User: The target is the bifunctional inhibitor/plant lipid transfer protein/seed storage helical domain-containing protein from Ranunculaceae.
Target sequence: MAMVAIAMVGFFISNNQVLGQPGCSGDFGLLVEPCWNFVSKQGPMVRPSQECCSSVRSVNVGCVCKYMTDKDERVLSMQKIVYVAGFCGRPLAHGSRCGSYRVP
Starting antibody, heavy and light variable domains: VH: QVQLQESGPGLVKPSETLSLTCTVSGYSSRNRNGWNWIRQPFGKGLEWMGYIFSSGYTRFNPSLKNRVTISRDTSKNQFSLKLSSVTAADTAVYYCARIEFLVPFDYWGQGTTVTVSS VL: DIQMTQSPSSLSASVGDRVTITCRASQDTGKHFNWYQQKPGKAPKLLIYYAYLLESGVPSRFSGSGSGTDYTFTISSLQPEDIATYFCQQGYSKPPTFGGGTKLEIK

Predicted starting complex, target first:
């Protein structure tokens, strides 16, 4: 009967390299200039530009949605944000929330 | 309810580095705050110098030509400004201020005067 | 950088007067246009953001309007405590930039 001795290699990995937040990344202010015309309440829903999508891909849209306030929702359309995220390749999960809006 | 307070020397010699600290109280770090340095030369307008975002991302006014470094110490609720190679033109009141995403500069420190003189 | 032209640079008015201050940006700022009050020896205080939204605790006699490049700040009935310098600021593009200020005095 052969007993296999497994040498335990202890690894201490500093695996919580979070840039000052619980699971969020990026600077949300980077979205304003390139994306405003696609996410504000003013005007129709239209496809976002390549510049906007580059900025969307550089931030955690789920964290943007999580921290939305009533003040933000006065000027931003959560429906447009969900649409832009999906178009830019960062779709939000069905049934999740973006501020007060539930993602269809 | 957020309070900010600047601290640091009021007199700096030309060619040296200006170093200021802003202490934040009544608040803990979050992912949507930008922590800014803004200065105002005597009798003149306001100039944004740069910020550090809650994530650690930094951005600086290009007009300051890489002379600015902004850093933070989250364990002390502090962020700091370093401005290298100062001249008399850097004499100003220095403010720290907060942005919360779409709400610009909603809390300010009281300001600290820095004079650059021999 | 977006240039900000604020006018007038100073003005004097009586208690109860309507006061109007204007700012023009060198390009469209998407209503990311803000107004601050600065009393002598004090830091600026945010009054209006996103062109027309009142910050908490700001009296309703203060208002803002405008879009594109042209923005207006109004005090509907001037009060003695409104003596200050007022600044506009755009937050659309980095670096954020400020107007030159309007020094308001009471007759």
């Amino acid at each position: 009967m052969a007993m296999v001795a497994i040498a335990m290699v202890g690894f201490f990995i500093s695996n919580n390299q979070v840039l000052g937040q619980p699971g969020c990344s990026g600077d949300f202010g980077l979205l304003v200039e390139p994306c405003w015309n696609f996410v504000s309440k003013q005007g129709p829903m239209v496809r976002p530009s390549q510049e906007c999508c580059s900025s969307v891909r550089s931030v955690n849209v789920g964290c943007v949605c999580k921290y939305m306030t009533d003040k933000d929702e006065r000027v931003l359309s959560m429906q447009k944000i969900v649409y832009v995220a999906g178009f830019c390749g960062r779709p939000l999960a069905h049934g999740s929330r973006c501020g007060s809006y539930r993602v269809p | 309810q957020v309070q900010l307070q600047e601290s640091g020397p009021g007199l700096v010699k030309p060619s040296e580095t200006l170093s200021l600290t802003c202490t934040v109280s009544g608040y803990s770090s979050r992912n949507r705050n930008g922590w800014n340095w803004i200065r105002q030369p005597f009798g003149k307008g306001l100039e944004w110098m740069g910020y550090i975002f809650s994530s650690g991302y930094t951005r600086f006014n290009p007009s300051l030509k890489n002379r600015v470094t902004i850093s933070r110490d989250t364990s002390k609720n502090q962020f700091s400004l370093k401005l290298s190679s100062v001249t008399a033109a850097d004499t100003a009141v220095y403010y720290c201020a907060r942005i919360e995403f779409l709400v610009p500069f909603d809390y300010w420190g009281q300001g600290t005067t820095v004079t650059v003189s021999s | 950088d977006i240039q900000m032209t604020q006018s007038p640079s100073s003005l004097s008015a009586s208690v109860g007067d309507r006061v109007t201050i204007t700012c023009r940006a060198s390009q469209d700022t998407g209503k990311h246009f803000n107004w601050y009050q600065q009393k002598p020896g004090k830091a600026p205080k945010l009054l209006i953001y996103y062109a027309y939204l009142l910050e908490s605790g700001v009296p309703s006699r203060f208002s803002g309007s405008g879009s594109g490049t042209d923005y207006t700040f109004t005090i509907s009935s001037l009060q003695p405590e409104d003596i200050a310098t007022y600044f506009c600021q755009q937050g659309y593009s980095k670096p954020p930039t400020f107007g030159g200020g309007t020094k308001l005095e009471i007759k």
Structures and binding changes here all come from computational models; none of them has been observed in an experiment.
Take the first step, with H: and L: marking the heavy and light chains and residues counted sequentially along each. What happens with L to E at position L:53, in CDR-L2?

Reply: L:L53 sits only loosely against target R74 and V75. With E there, the design is predicted to bind worse, so the starting design remains the running best. The acid does pack on both residues and forms a salt bridge with R74, as opposite charges should. The whole pose shifts too, and the local contacts don't explain the loss.

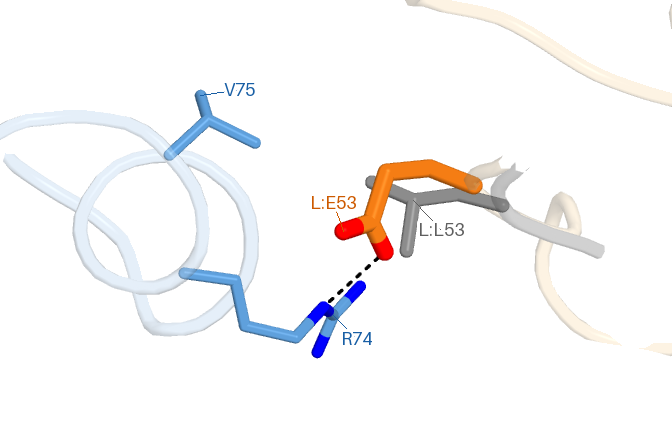
L to E at position L:53, old side chain gray, new one orange, target R74 and V75 blue. These views use one predicted model apiece and draw its polar contacts as dashes; a bond that most other predictions lack is treated as absent in the text.

User: Next, two changes together: S to L at position H:54, in CDR-H2, and H to I at position L:32, in CDR-L1?

Reply: H:S54 has no steady partner on the target, while L:H32 packs against target W36. Predicted affinity stays about level, and neither change is kept. L:I32 still covers W36, and H:L54 finds nothing to hold. The pose moves, bringing H:R59 onto target L30 and the backbone of L:G30 into a hydrogen bond with W36. One greasy side chain may simply be standing in for the flat histidine ring against W36.

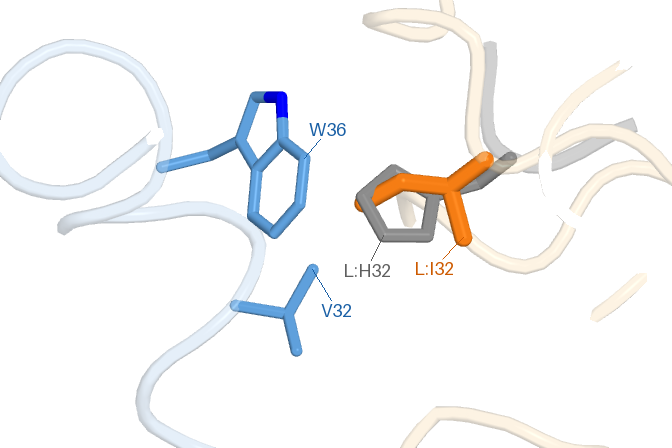
H to I at position L:32, with target V32 and W36.

User: What about S to W at position L:56, at the end of CDR-L2?

Reply: L:S56 makes no steady contact with the target. The large aromatic replacement leaves predicted binding much the same, and the running best stands. L:W56 doesn't reach the target either, which probably accounts for the flat result. Small differences appear elsewhere: H:W35 packs on target L19, H:N77 hydrogen-bonds to the backbone of N16, and L:Y49 hydrogen-bonds to R74.

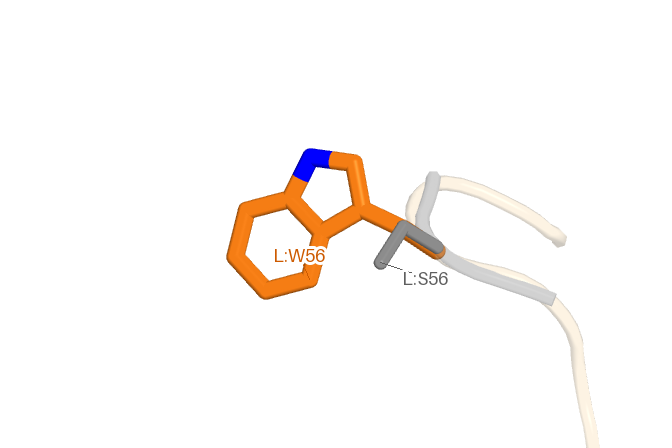
S to W at position L:56, with the old binder laid onto the new pose; no target residue is close enough to be drawn.

User: Now another pair: S to L at position H:55, in CDR-H2, and F to R at position H:101, in CDR-H3?

Reply: H:S55 has no steady contact, but H:F101 packs among target F28, M68, D72 and L76. Together the changes are predicted to weaken binding severely, and both are dropped. The model no longer settles on a trustworthy placement, so there are no new contacts to interpret. A charged arginine among mostly greasy neighbors is a plausible cause, though D72 could have offered it a partner, and this step can't separate its effect from that of H:L55.

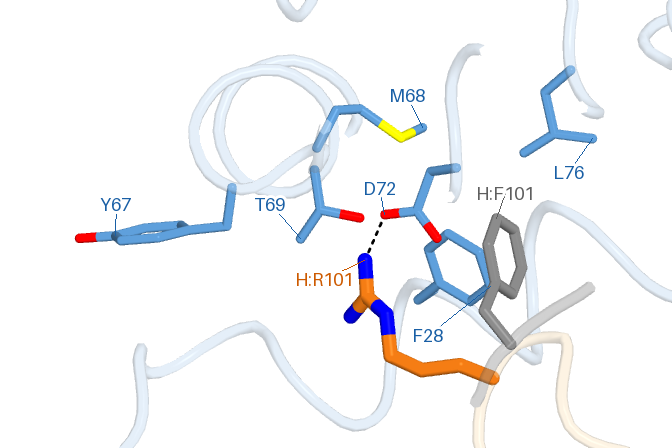
F to R at position H:101, with target F28, Y67, M68, T69, D72 and L76.

User: And Y to F at position L:49, a framework residue next to CDR-L2?

Reply: L:Y49 packs on target K71. Removing its hydroxyl makes no real difference to predicted affinity, so tyrosine stays. L:F49 keeps K71 and adds V75, and the backbone of L:G30 now hydrogen-bonds to W36. The ring seems to do most of what this position offers, with the hydroxyl dispensable.

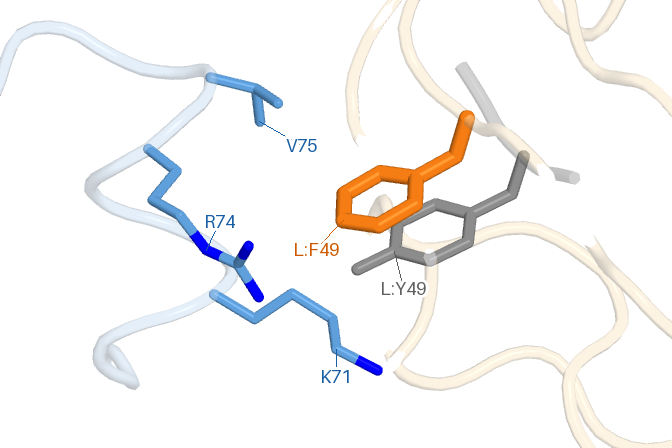
Y to F at position L:49, with target K71, R74 and V75.

User: What does N to G at position H:31, in CDR-H1, do?

Reply: H:N31 packs on target C24. Taking its side chain away is predicted to neither boost nor diminish binding noticeably, and the running best is unchanged. H:G31 only grazes P22, G23 and C24, while H:T74 picks up a contact with G20. The asparagine side chain was probably contributing little.

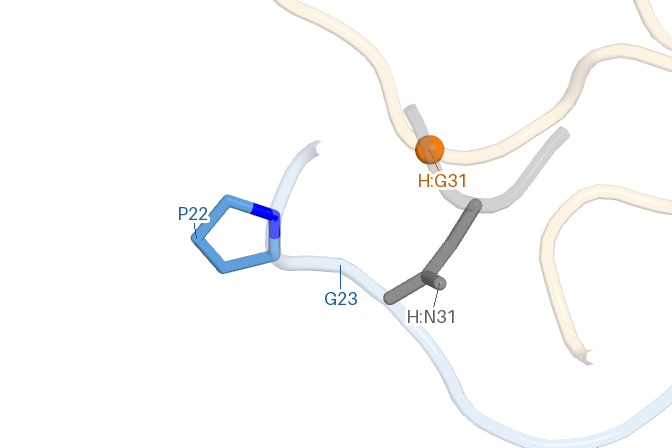
N to G at position H:31, with the old binder laid onto the new pose and target P22 and G23.

User: Then Y to D at position L:50, in CDR-L2?

Reply: L:Y50 lies against target W36 and V75. The design with D is inferior by the predicted score, so the tyrosine is retained. L:D50 still packs on V75 but loses W36. A small, charged side chain is likely a poor substitute for an aromatic ring beside tryptophan.

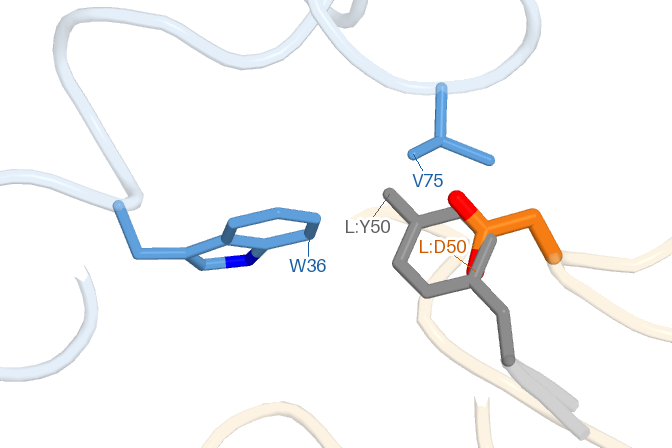
Y to D at position L:50, with target W36 and V75.

User: Back at position H:31, what about N to S?

Reply: The starting contact is again H:N31 on target C24. Serine gives about the same predicted affinity, and it isn't carried forward. H:S31 packs on G23 instead. H:W35 and H:T74 both pack on L19, and H:N77 hydrogen-bonds to the L19 backbone. As with glycine, the result suggests that this spot asks little of its side chain.

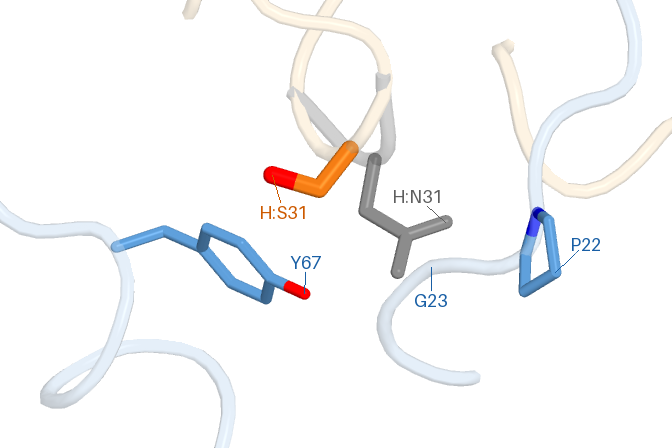
N to S at position H:31, with the old binder laid onto the new pose and target P22, G23 and Y67.

User: Another pair: S to P at position H:54, in CDR-H2, and G to V at position L:30, in CDR-L1?

Reply: H:S54 has no steady contact, and L:G30 comes only just within reach of target W36. Predicted binding ends up roughly where it was, so neither change is adopted. That is despite several new contacts: H:P54 on G20, L:V30 on W36, H:W35 on L19 and L:Y92 on V32. The pose also shifts, which may offset them, but the contacts alone don't settle it.

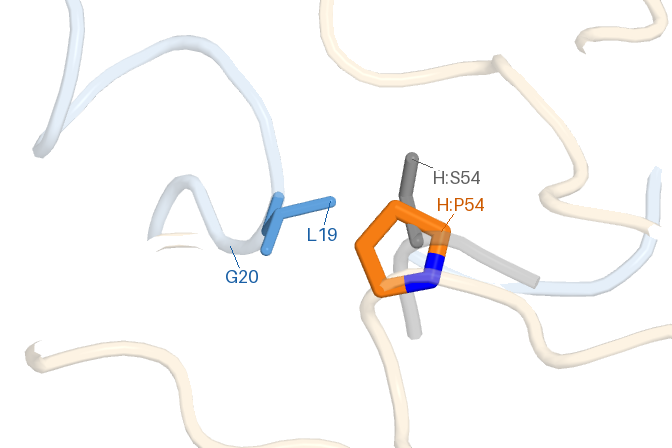
S to P at position H:54, with the old binder laid onto the new pose and target L19 and G20.

User: And Y to S at position H:57, in CDR-H2, together with Y to F at position L:92, in CDR-L3?

Reply: H:Y57 packs on target L30, while L:Y92 has no steady partner. This pair is predicted to strengthen binding, and both changes enter the running best. H:S57 is left with slight contact to D27 and L30, but L:F92 now packs on W36 and N37. H:W35 also meets L19, H:N77 meets V18, and the L:G30 backbone hydrogen-bonds to W36. The phenylalanine's greasy contact with W36 is a likely contributor, though the two changes were never tested apart.

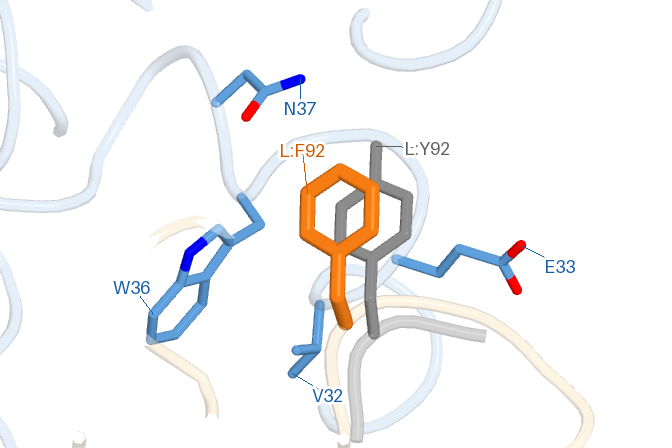
Y to F at position L:92, with target V32, E33, W36 and N37.

User: On that new running best, what does Y to W at position L:50 do?

Reply: L:Y50 still packs on target W36 and V75. The larger ring is predicted to diminish binding, and tyrosine stays. Oddly, L:W50 touches the same two residues, so the contacts don't show what went wrong. Its extra bulk may fit less well, which would mean that being aromatic isn't enough here.

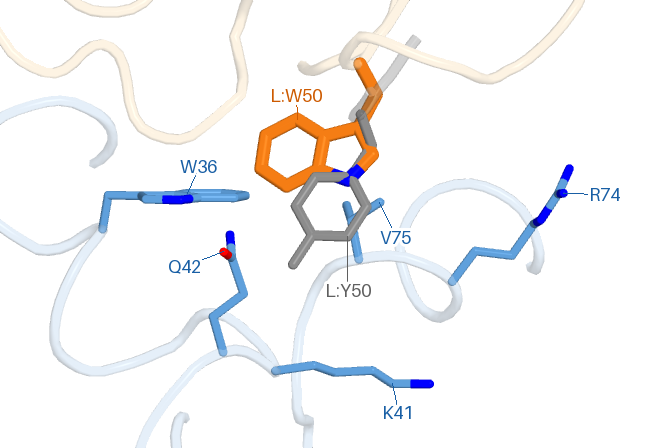
Y to W at position L:50, with target W36, K41, Q42, R74 and V75.

User: Next, F to L at position H:53, in CDR-H2?

Reply: H:F53 packs on target D27 and G29. Predicted affinity barely moves with leucine, and the running best keeps F. H:L53 covers D27 and F28, H:S57 packs on D27, and H:N77 hydrogen-bonds to the N16 backbone. A greasy side chain without a ring appears to serve about as well.

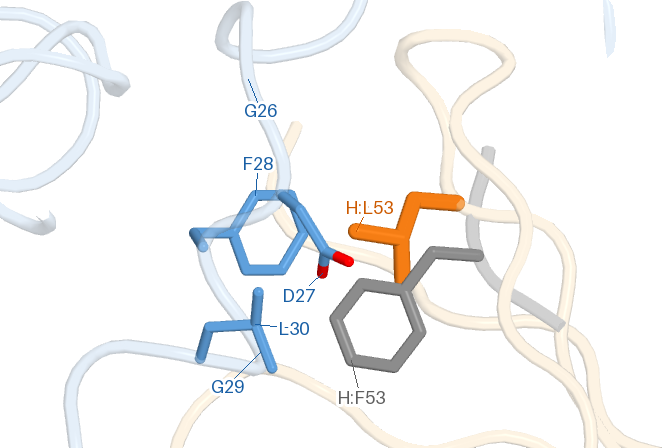
F to L at position H:53, with target G26, D27, F28, G29 and L30.

User: Returning to position L:53, what about L to Y?

Reply: In the running best, L:L53 packs on target R74. Tyrosine comes out level by the predicted score and isn't kept. L:Y53 holds R74 and adds V75, while H:F53 reaches G26 and H:R59 reaches L30. This edge seems to accept an uncharged ring as readily as leucine, but the added contacts bring no predicted gain.

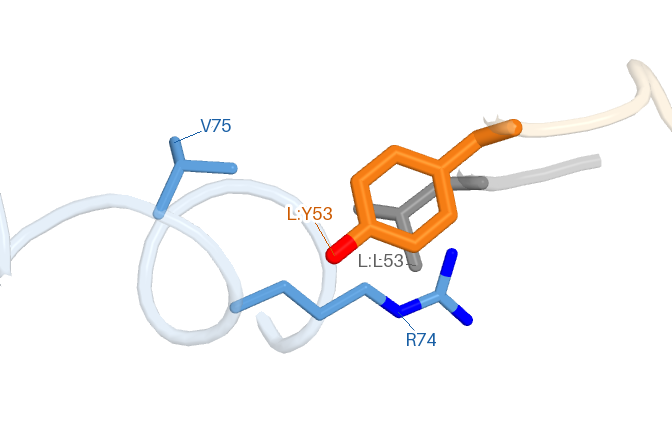
L to Y at position L:53, with target R74 and V75.

User: What about G to S at position L:30, in CDR-L1?

Reply: L:G30 hydrogen-bonds to target W36 through its backbone. With serine, predicted affinity increases, and the change joins the running best. The contacts are mixed. L:S30 loses that hydrogen bond and sits only near W36 and N37. H:Y51 gains D27, H:F53 gains G26 and L:H32 gains V32, while H:N77 loses V18, L:L53 loses R74 and L:E55 loses its salt bridge with K71. The benefit may come from this wider rearrangement, but the contacts don't prove it.

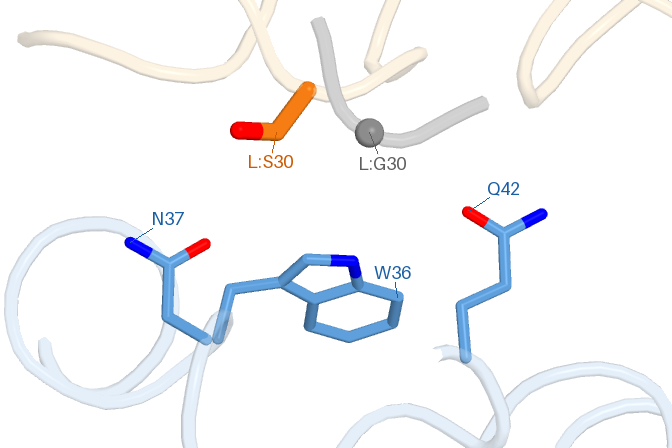
G to S at position L:30, with target W36, N37 and Q42.

User: Now F to L at position H:101, in CDR-H3, with K to R at position L:94, in CDR-L3?

Reply: H:F101 packs on target F28, M68, D72 and L76, and L:K94 just brushes G29 and E33. The pair is predicted to bind worse, so both are set aside. H:L101 keeps only F28, and H:T74 loses L19. L:R94 does gain a salt bridge with D27 and a contact with L30, and L:E55 regains K71. The smaller leucine probably fills less of the space among those four residues, but this step alone can't assign the loss.

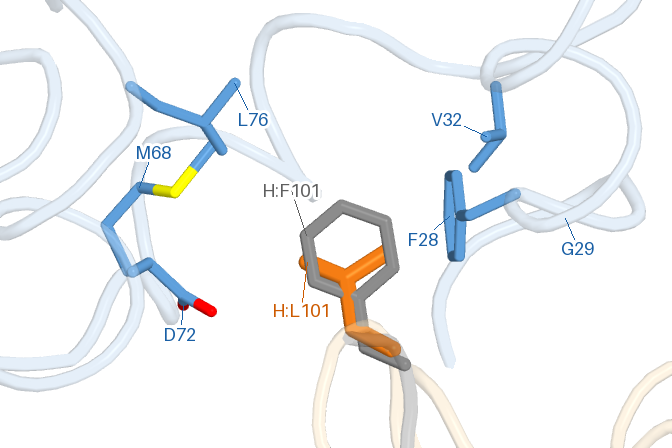
F to L at position H:101, made with K to R at position L:94, with target F28, G29, V32, M68, D72 and L76.

User: And F to L at position H:101 by itself?

Reply: The phenylalanine has the same four partners: target F28, M68, D72 and L76. Leucine alone is also inferior by the predicted score, and F stays. H:L101 makes only light contact with F28, G29 and V32. H:R59 gains a salt bridge with D27, and H:V103 and L:Y49 pack on K71, without making up the difference. Here the loss does belong to position H:101, and the missing bulk and ring are its likely cause.

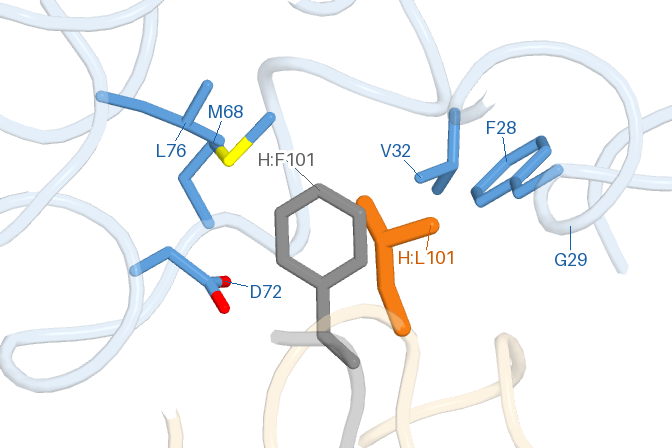
F to L at position H:101 as a single change, with target F28, G29, V32, M68, D72 and L76.

User: What does F to Y at position H:53 do?

Reply: H:F53 now packs on target G26, D27 and F28. Adding a hydroxyl leaves predicted binding about even, so the running best holds. H:Y53 keeps all three contacts, and its side chain hydrogen-bonds to the F28 backbone. That extra polar contact apparently adds little overall.

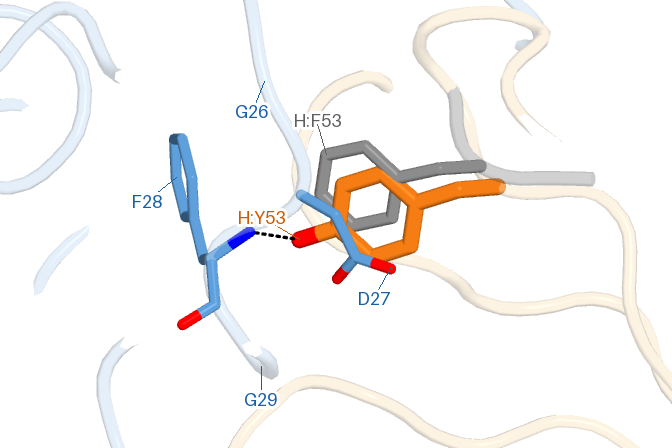
F to Y at position H:53, with target G26, D27, F28 and G29.

User: Which design is the overall best, and how does it compare with the start?

Reply: It is the starting antibody with three changes: Y to S at position H:57, Y to F at position L:92 and G to S at position L:30. It is predicted to bind far better than the start, and the model is confident of its interface.
Best design, heavy and light variable domains: VH: QVQLQESGPGLVKPSETLSLTCTVSGYSSRNRNGWNWIRQPFGKGLEWMGYIFSSGSTRFNPSLKNRVTISRDTSKNQFSLKLSSVTAADTAVYYCARIEFLVPFDYWGQGTTVTVSS VL: DIQMTQSPSSLSASVGDRVTITCRASQDTSKHFNWYQQKPGKAPKLLIYYAYLLESGVPSRFSGSGSGTDYTFTISSLQPEDIATYFCQQGFSKPPTFGGGTKLEIK

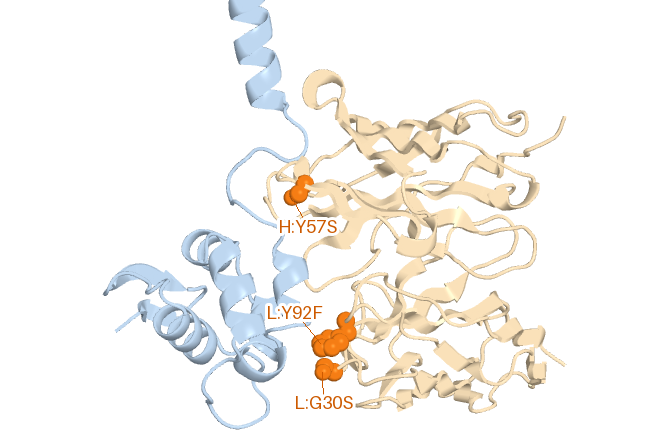
The whole final complex, target pale blue and binder pale orange, with the side chains that differ from the start as orange spheres.

User: So what does this target want from a binder?

Reply: The predictions favor a large aromatic in CDR-H3 above all. H:F101 sits among target F28, M68, D72 and L76; leucine there costs predicted affinity by itself, and arginine was part of the pair that did the most damage. Next to it, H:L102 packs on W36, D72 and L76, and H:R32 pairs its positive charge with D72. Neither was varied, so keeping them rests on their contacts alone.

Around W36, the predictions favor tyrosine at L:50, since both a small acid and a bulkier tryptophan do worse. Phenylalanine at L:92 looks favorable, but it arrived with serine at H:57, so the credit is shared. Serine at L:30 helps on its own, for reasons the contacts leave open.

Other positions are more forgiving. H:53 takes phenylalanine, leucine or tyrosine, L:49 takes tyrosine or phenylalanine, and H:31 works even as glycine. At L:53, leucine and tyrosine are equivalent, but glutamate is worse despite its salt bridge with R74.

The things to avoid, then, are shrinking H:F101, replacing L:Y50, and putting an acid at L:53. A new contact or salt bridge is also no promise of gain: several changes here added them and were predicted to bind no better, or worse.